# Minibinder substitutions against a DUF3846 domain-containing protein

The target is a DUF3846 domain-containing protein from Bacillales. Its binding site combines strands carrying hydrophobic side chains with neighbouring loops and helices, and includes several acidic residues. The binder is a 64-residue minibinder whose first helix lies along this site, supported by a second helix.

Target sequence: MATMKVIVAEIEKELEVKEIEIMGNIYDALDEIAEGNVESITIWNDVVLWFNMDLQSDGSAFNFHLTEKSRIRNQDEYEPKVSVIGNAIFTGTDEDGEPVGLTEDEIKAVMSNFIDRKTYHQFTRI

Starting binder sequence: SRRRRYQEAMQPYKIALLSATAYFLRAFEQGDRDGDEELKREAREVLDARRDMFLRAKRAFLAQ

In silico complex, binder last:
Amino acid sequence: MATMKVIVAEIEKELEVKEIEIMGNIYDALDEIAEGNVESITIWNDVVLWFNMDLQSDGSAFNFHLTEKSRIRNQDEYEPKVSVIGNAIFTGTDEDGEPVGLTEDEIKAVMSNFIDRKTYHQFTRI
Amino acid sequence: SRRRRYQEAMQPYKIALLSATAYFLRAFEQGDRDGDEELKREAREVLDARRDMFLRAKRAFLAQ
Repeated sequence: MATMKVIVAEIEKELEVKEIEIMGNIYDALDEIAEGNVESITIWNDVVLWFNMDLQSDGSAFNFHLTEKSRIRNQDEYEPKVSVIGNAIFTGTDEDGEPVGLTEDEIKAVMSNFIDRKTYHQFTRI
Repeated sequence: SRRRRYQEAMQPYKIALLSATAYFLRAFEQGDRDGDEELKREAREVLDARRDMFLRAKRAFLAQ
């Protein structure tokens, strides 16, 4: 049975590499994790972040900031540059924009480089 | 493909919304620290405006 590796970023939990089955509707699996209809952004090459754009922002659902190593080129002056609320999923994408598994190099990069939870946690504790 | 075109067309709007989220979180914390309710309100208005822009762009794309 073919599977694909993704990284699940649930609020207040360690990142988890999960294997999910490619059979069936992969979007249903992503929607379930994100607790709503997912939207995606490209953060680096073919690495894509899936998240629920409909979540209301009140600070309590903060998950992580994308770090400066992400290739999101909206380089506004604000710090942090972008923030994600709610659960999120990292996948690869194919040439048609469909989610596919992350490579081992992409997993290593995501686990080390694109997520900053420390800055926000410091501010919320004040 | 249409999915790829959607993703490419919509990414600036999604990034603008996530950037407004980052600004909102910092502005809300700073506003609480300084007792600045106007800063908090202004940050919310930016966030709401960016969400509306995204929804309008999405609607326009899907109508094609």

All structures and binding effects here are model predictions, and experiments might show something different. Each candidate is built from and compared with the template, the best design so far.

## R3Y+R4T+L25D

R3Y+R4T+L25D is predicted to bind more weakly than the starting design. In the template, binder R3 hydrogen-bonds to target Y27 and forms a salt bridge with target E98; tyrosine only rests against target G97. Binder T4 bonds to the target backbone at D96 instead of D94 and E95, while D25 trades leucine's packing on target G59, F62 and Y120 for a hydrogen bond to S57. Any of these changes could contribute.

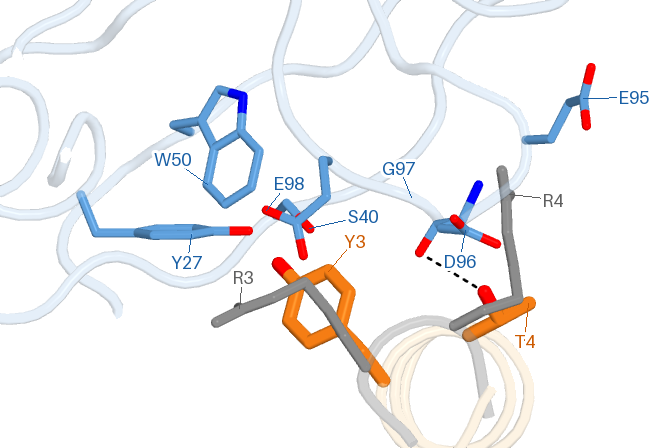
R3Y+R4T, with old side chains in gray, new ones in orange and target residues, including Y27, D96 and E98, in blue. These views use one predicted model apiece and draw its polar contacts as dashes; the text goes by what most predictions agree on, which may be fewer bonds.

## Y6F

With Y6F, computed binding goes down. Binder Y6 lies against target E39 and hydrogen-bonds to it, whereas phenylalanine hardly reaches it. Since only the hydroxyl is removed, that bond probably matters.

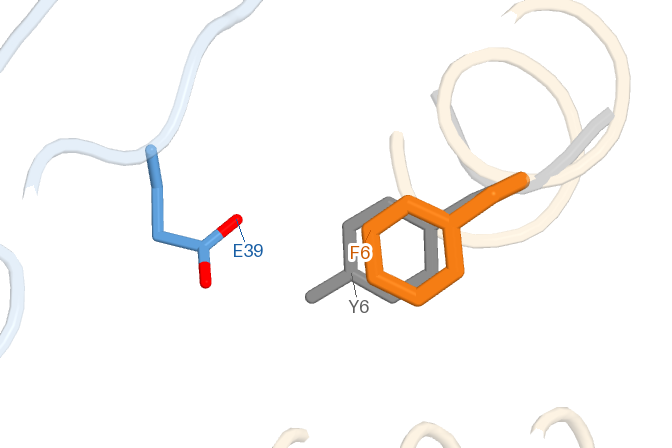
Y6F beside target E39.

## Y6N+L18Y+E29F

Y6N+L18Y+E29F is predicted to destabilize the complex greatly. The candidate cannot be placed reliably, so its contacts are unknown. It replaces both binder Y6, a partner of target E39, and binder L18, which sits on hydrophobic target F51 and V82. These seem likelier causes than the change at binder E29, which has no persistent contact.

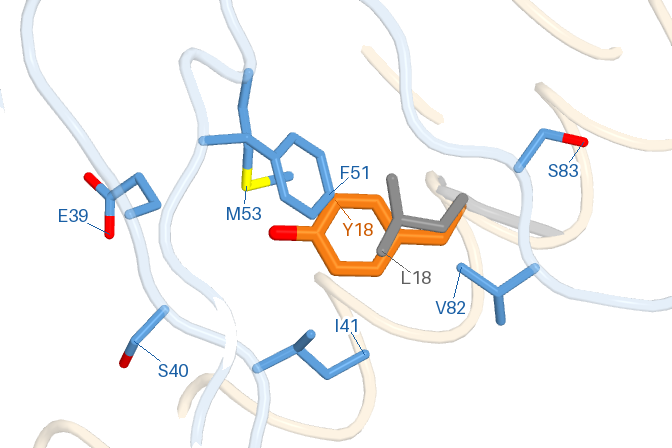
L18Y among target I41, F51, V82 and S83.

## R26G

R26G is predicted to bind more tightly and becomes the template. The arginine, late in the first helix, leans on target P80 and F123; glycine only grazes target H121 to F123. Elsewhere, binder L18 gains contact with target I41, binder L25 with target H121, and binder E29 hydrogen-bonds to target Y120. Removing a long side chain may let the helix settle closer.

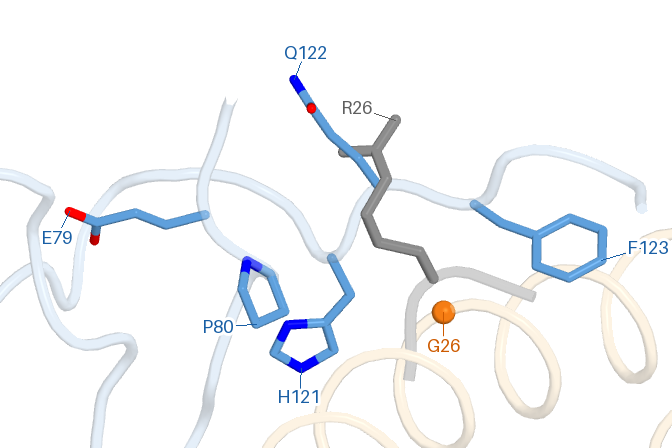
R26G near target P80, H121, Q122 and F123.

## L18K+E29V+F54V

Computed binding goes down sharply with L18K+E29V+F54V, and no dependable bound structure emerges. Lysine would bring a charge to the hydrophobic patch of target I41, F51 and V82, a plausible penalty. However, the valines also remove binder E29's bond to target Y120 and the binder F54 ring that covers target E39 and M53.

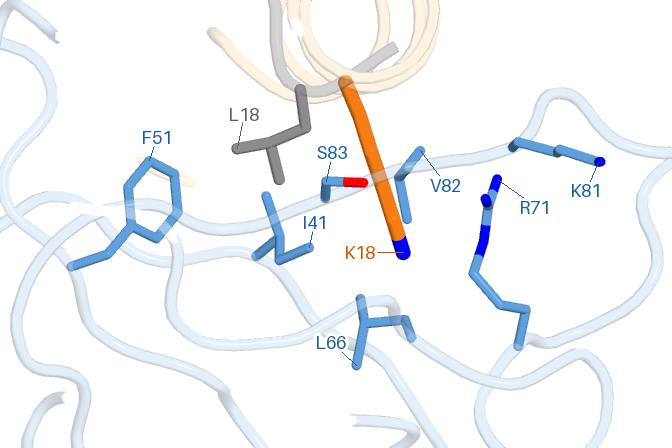
L18K laid onto the template's pose, near target I41, F51 and V82.

## R3Y

On its own, R3Y is predicted to destabilize the complex. Tyrosine keeps contact with target G97 but loses arginine's links to target Y27 and E98, and binder Q7 loses its bond to the G97 backbone. The rigid ring seems unable to reproduce the polar contacts at this end of the helix.

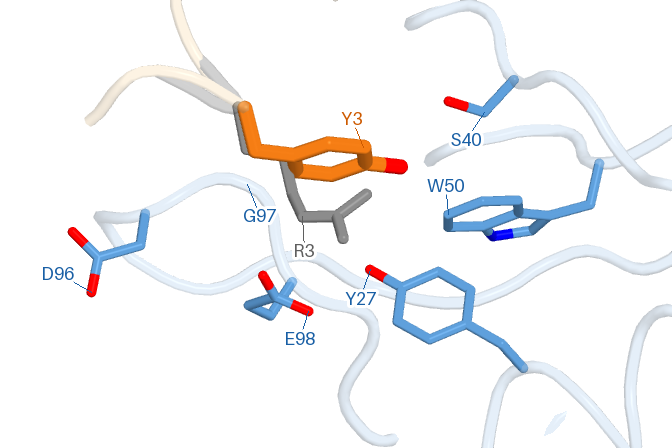
R3Y beside target Y27, G97 and E98.

## L18W

L18W is predicted to bind much more weakly. Tryptophan retains leucine's hydrophobic partners and also reaches target I43, L49, L66, I72 and V84. Meanwhile, binder Q11 and I15 lose contact with target I41, and Q11 loses its bond to the target T42 backbone. The bulky ring may lever the neighbouring helical turns off the strand, outweighing its added contacts.

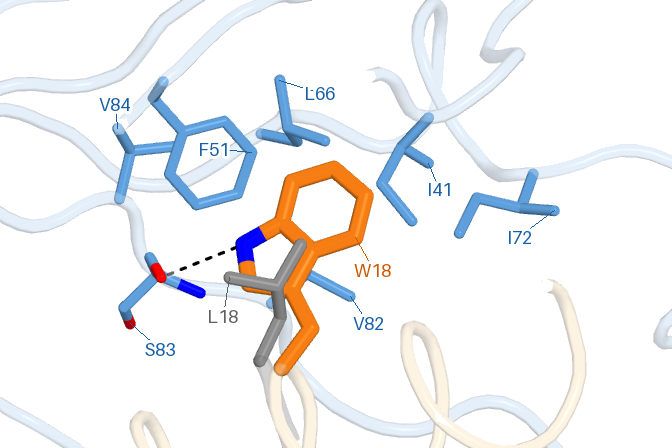
L18W among target I41, F51, L66, I72 and V82.

## I15V+R51A+M53D

Computed binding goes up with I15V+R51A+M53D, and all three substitutions are carried forward. The local contacts do not explain why: valine loosens the contact with target I41, alanine gives up a bond to the target L55 backbone, and binder position 53 has no lasting contact either way. The benefit may be indirect, as binder L18 now meets target Q56, binder T21 meets target I85, and binder D36 forms a salt bridge with target R125.

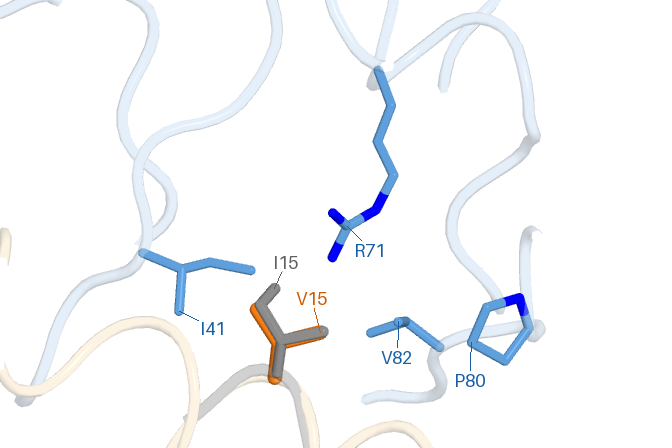
I15V near target I41, P80 and V82.

## Q11N+K14G+A22G

Q11N+K14G+A22G leaves computed binding about the same, so the template stays. Asparagine preserves the bond to the target T42 backbone. The glycines shed binder K14's salt bridge with target E39 and binder A22's packing against target K81 and V82. Those contacts may be dispensable, or offset by gains such as binder L55 meeting target M53.

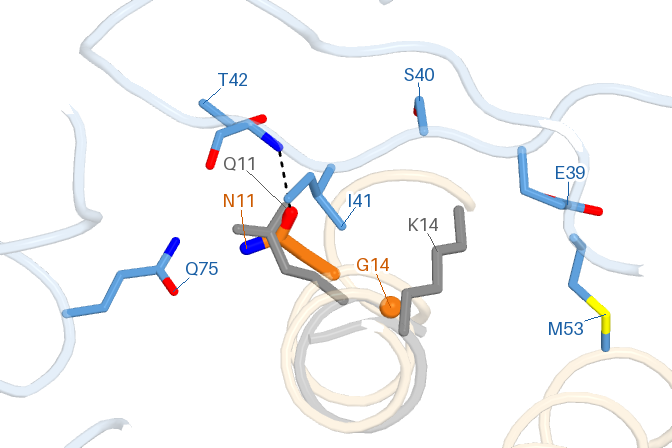
Q11N+K14G along target E39, S40, I41 and T42.

## Y6R+K14E+D48E

A large drop in computed binding follows Y6R+K14E+D48E, with no trustworthy placement of the binder. In the template, binder Y6 and K14 both engage target E39, while binder D48 is peripheral. Glutamate at position 14 would face that acidic residue, so repulsion may compound the loss of the tyrosine.

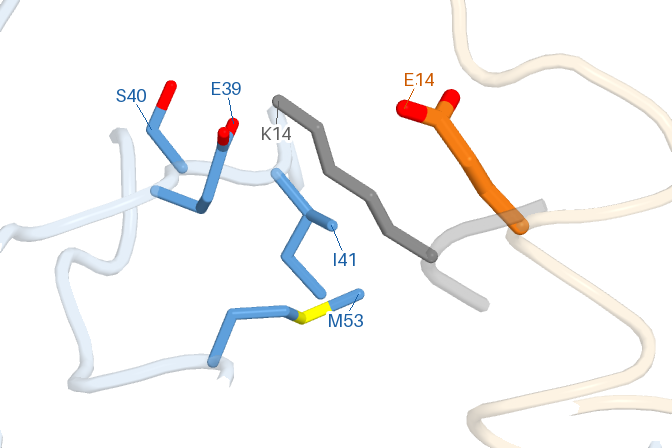
K14E laid onto the template's pose, beside target E39, I41 and M53.

## R3K

R3K is predicted to bind about as tightly as the template and is not adopted. Lysine keeps both the hydrogen bond to target Y27 and the salt bridge with target E98, consistent with one flexible, positive side chain standing in for another.

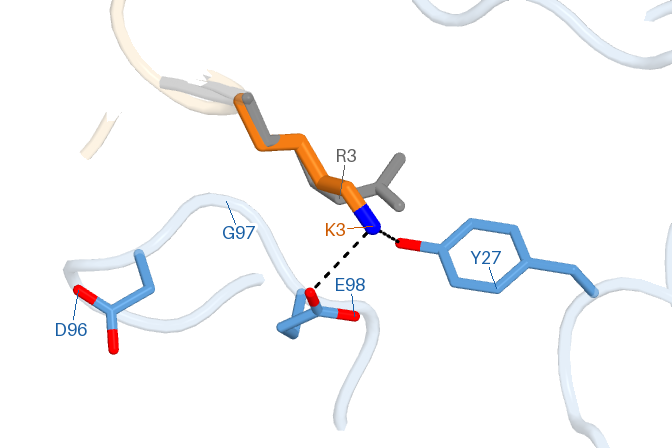
R3K beside target Y27 and E98.

## R3H

Computed binding is also essentially unchanged with R3H, and arginine stays. Histidine loses the salt bridge with target E98 but still hydrogen-bonds to target Y27. Taken with the lysine and tyrosine results, this suggests that the Y27 bond matters more than the charge pair.

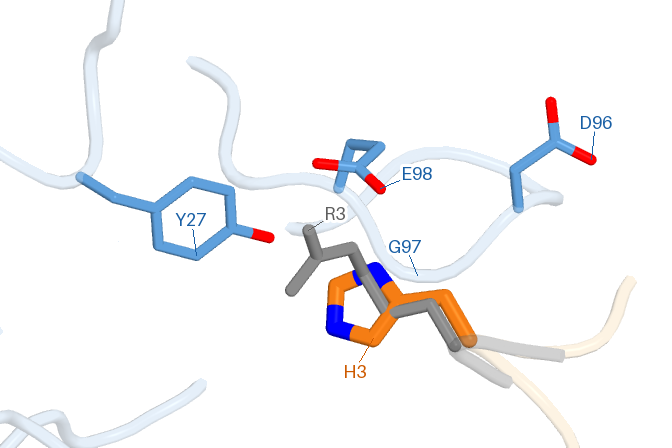
R3H beside target Y27, G97 and E98.

## L18K+F54M+K58R

L18K+F54M+K58R is predicted to bind far more weakly, and its bound arrangement is uncertain. Binder F54 and K58 normally contact target E39 from the second helix, so changing them may contribute. Still, both candidates containing L18K fare very poorly, which points to the cost of burying a charge near target F51 and V82.

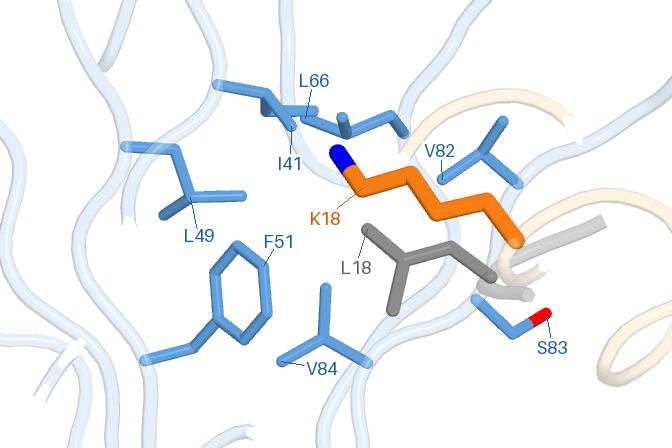
L18K laid onto the template's pose, among target I41, F51, V82 and V84.

## R3D+F54E+K58S

R3D+F54E+K58S is predicted to destabilize the complex. Aspartate loses the links to target Y27 and E98. Binder E54 still touches target M53, but binder positions 6, 54 and 58 all let go of target E39. A more negative binder surface probably suits these acidic residues poorly.

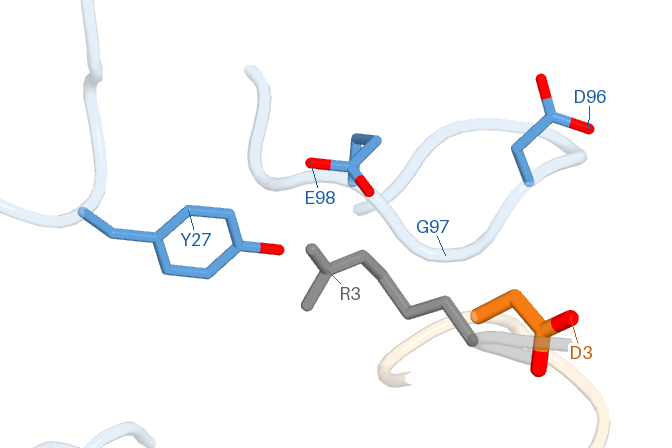
R3D near target Y27, D96 and E98.

## Q7L+S19L+A22E

With Q7L+S19L+A22E, computed binding goes down steeply. The leucines cannot make the side-chain hydrogen bonds that tie binder Q7 and S19 to the target backbone at G97 and K81. Binder E22 gains bonds to target H65 and H121, yet binder L18 loses its backbone bond to target S83. The new contacts apparently fail to compensate.

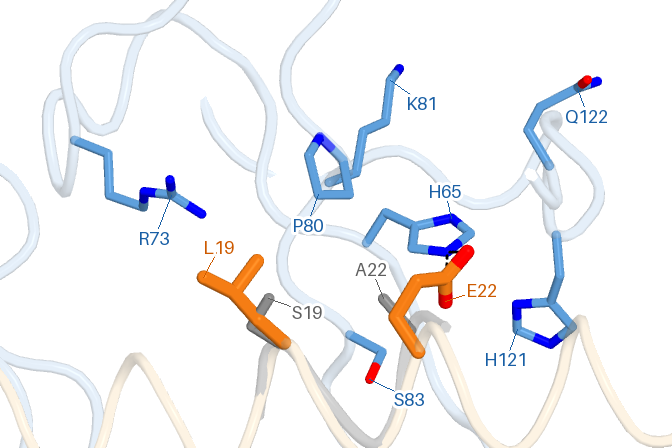
S19L+A22E near target H65, P80, K81, S83 and H121.

## K14L+L17E+A22Y

K14L+L17E+A22Y is predicted to stabilize the complex and becomes the template. Binder L14 gives up lysine's salt bridge with target E39 but adds target F51 to its packing partners. Binder Y22 extends beyond alanine's reach to target H65 and H121, and its backbone bonds to H121. Binder E17 keeps contact with target M53 but loses Q56. Fuller packing at positions 14 and 22 is a plausible cause, though neither is tested alone.

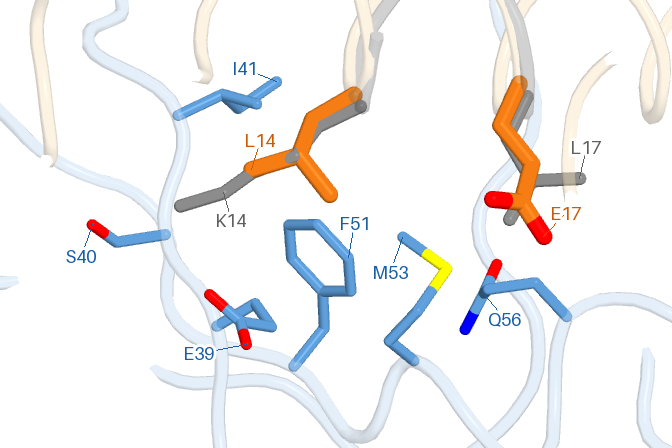
K14L+L17E beside target E39, I41, F51, M53 and Q56.

## R4Y+L25N+G26I

R4Y+L25N+G26I is predicted to bind more weakly. Binder position 4 shifts its bond from the backbone of target D94 to D96, and binder N25 leaves target F62 for F123. Binder I26 now presses on target H121, while binder Y22 and Y23 lose their bonds to target H121 and I126. Bulk at position 26 may again hinder seating, although losing the leucine could matter as much.

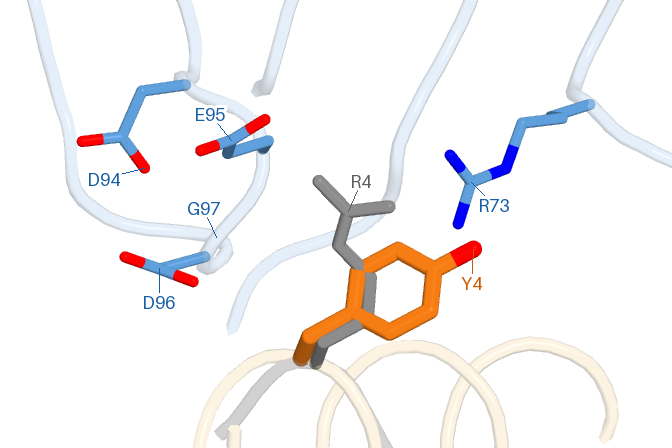
R4Y beside target D94, E95 and D96.

## Q11N+S19R+Y22S

Computed binding goes down for Q11N+S19R+Y22S. Asparagine again holds the target T42 backbone, and arginine adds hydrogen bonds and a salt bridge with target E79. Serine, however, loses the ring's packing against target H65, V82 and H121. The added polar contacts may be a poor exchange for that coverage.

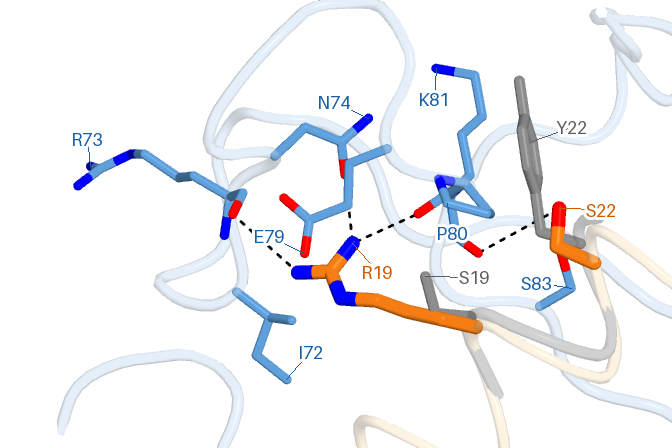
S19R+Y22S near target N74, E79, P80, K81 and S83.

## L14V+T21K+Y22I

L14V+T21K+Y22I is predicted to destabilize the complex. Valine no longer reaches target E39. Lysine swaps threonine's packing on target S83 and I85 for bonds to the target backbone at M53 and L55, and isoleucine keeps target H121 but loses H65, K81 and V82. Binder L18 also loses its contacts with target V82 and S83, suggesting that the middle of the helix shifts.

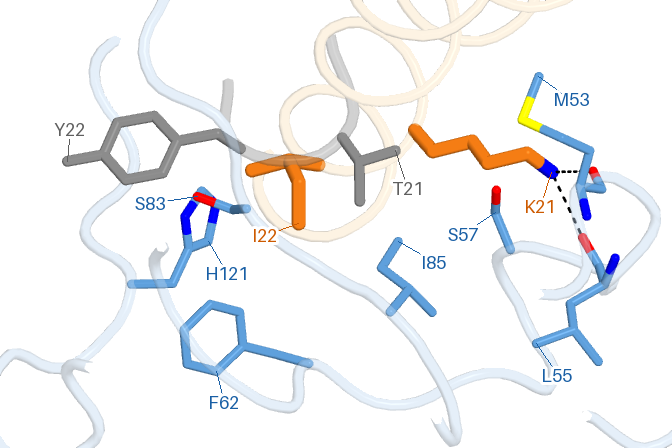
T21K+Y22I near target M53, L55, S83, I85 and H121.

## K14L+I15V+L17E+A22Y+R26G+R51A+M53D

The best design of the series combines R26G, I15V+R51A+M53D and K14L+L17E+A22Y. It is predicted to bind much more tightly than the starting design, with a confidently modelled interface.

Final binder sequence: SRRRRYQEAMQPYLVAELSATYYFLGAFEQGDRDGDEELKREAREVLDARADDFLRAKRAFLAQ

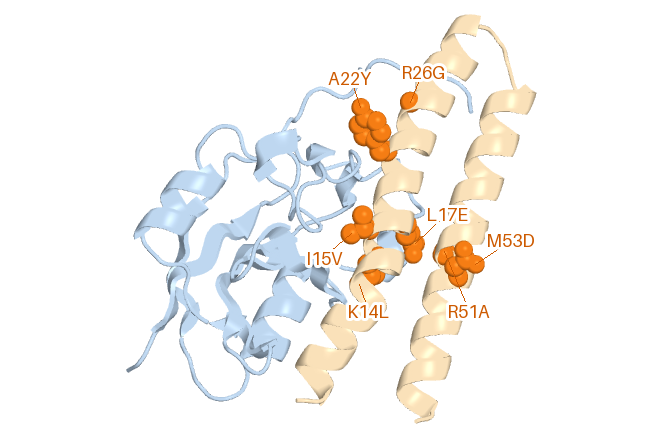
The final complex, with the target in pale blue, the binder in pale orange and side chains that differ from the start as orange spheres.

## What this target wants from a binder

The predictions favor a helix with medium-sized hydrophobic side chains over target I41, F51, M53 and V82. Leucine at binder position 18 has the clearest support. Leucine at 14 and tyrosine at 22, the latter reaching target H65 and H121, are favored in combination. Binder T21 and L25 extend the packing to target I85 and F62, and glycine is preferred to arginine at 26.

Around this core, the predictions favor specific polar contacts: arginine, lysine or histidine at binder position 3 to bond with target Y27, and tyrosine at 6 to bond with target E39. The best design also keeps binder Q7, Q11 and S19 bonded to the target backbone, and binder F54 and K58 against target E39, though their separate contributions are untested.

The predictions disfavor tryptophan at binder position 18, tyrosine at 3 and phenylalanine at 6. Combined substitutions also argue against lysine or tyrosine at 18, and against acidic side chains facing target E39 or E98. Extra contacts at one position tend not to raise computed binding when neighbouring residues lose theirs.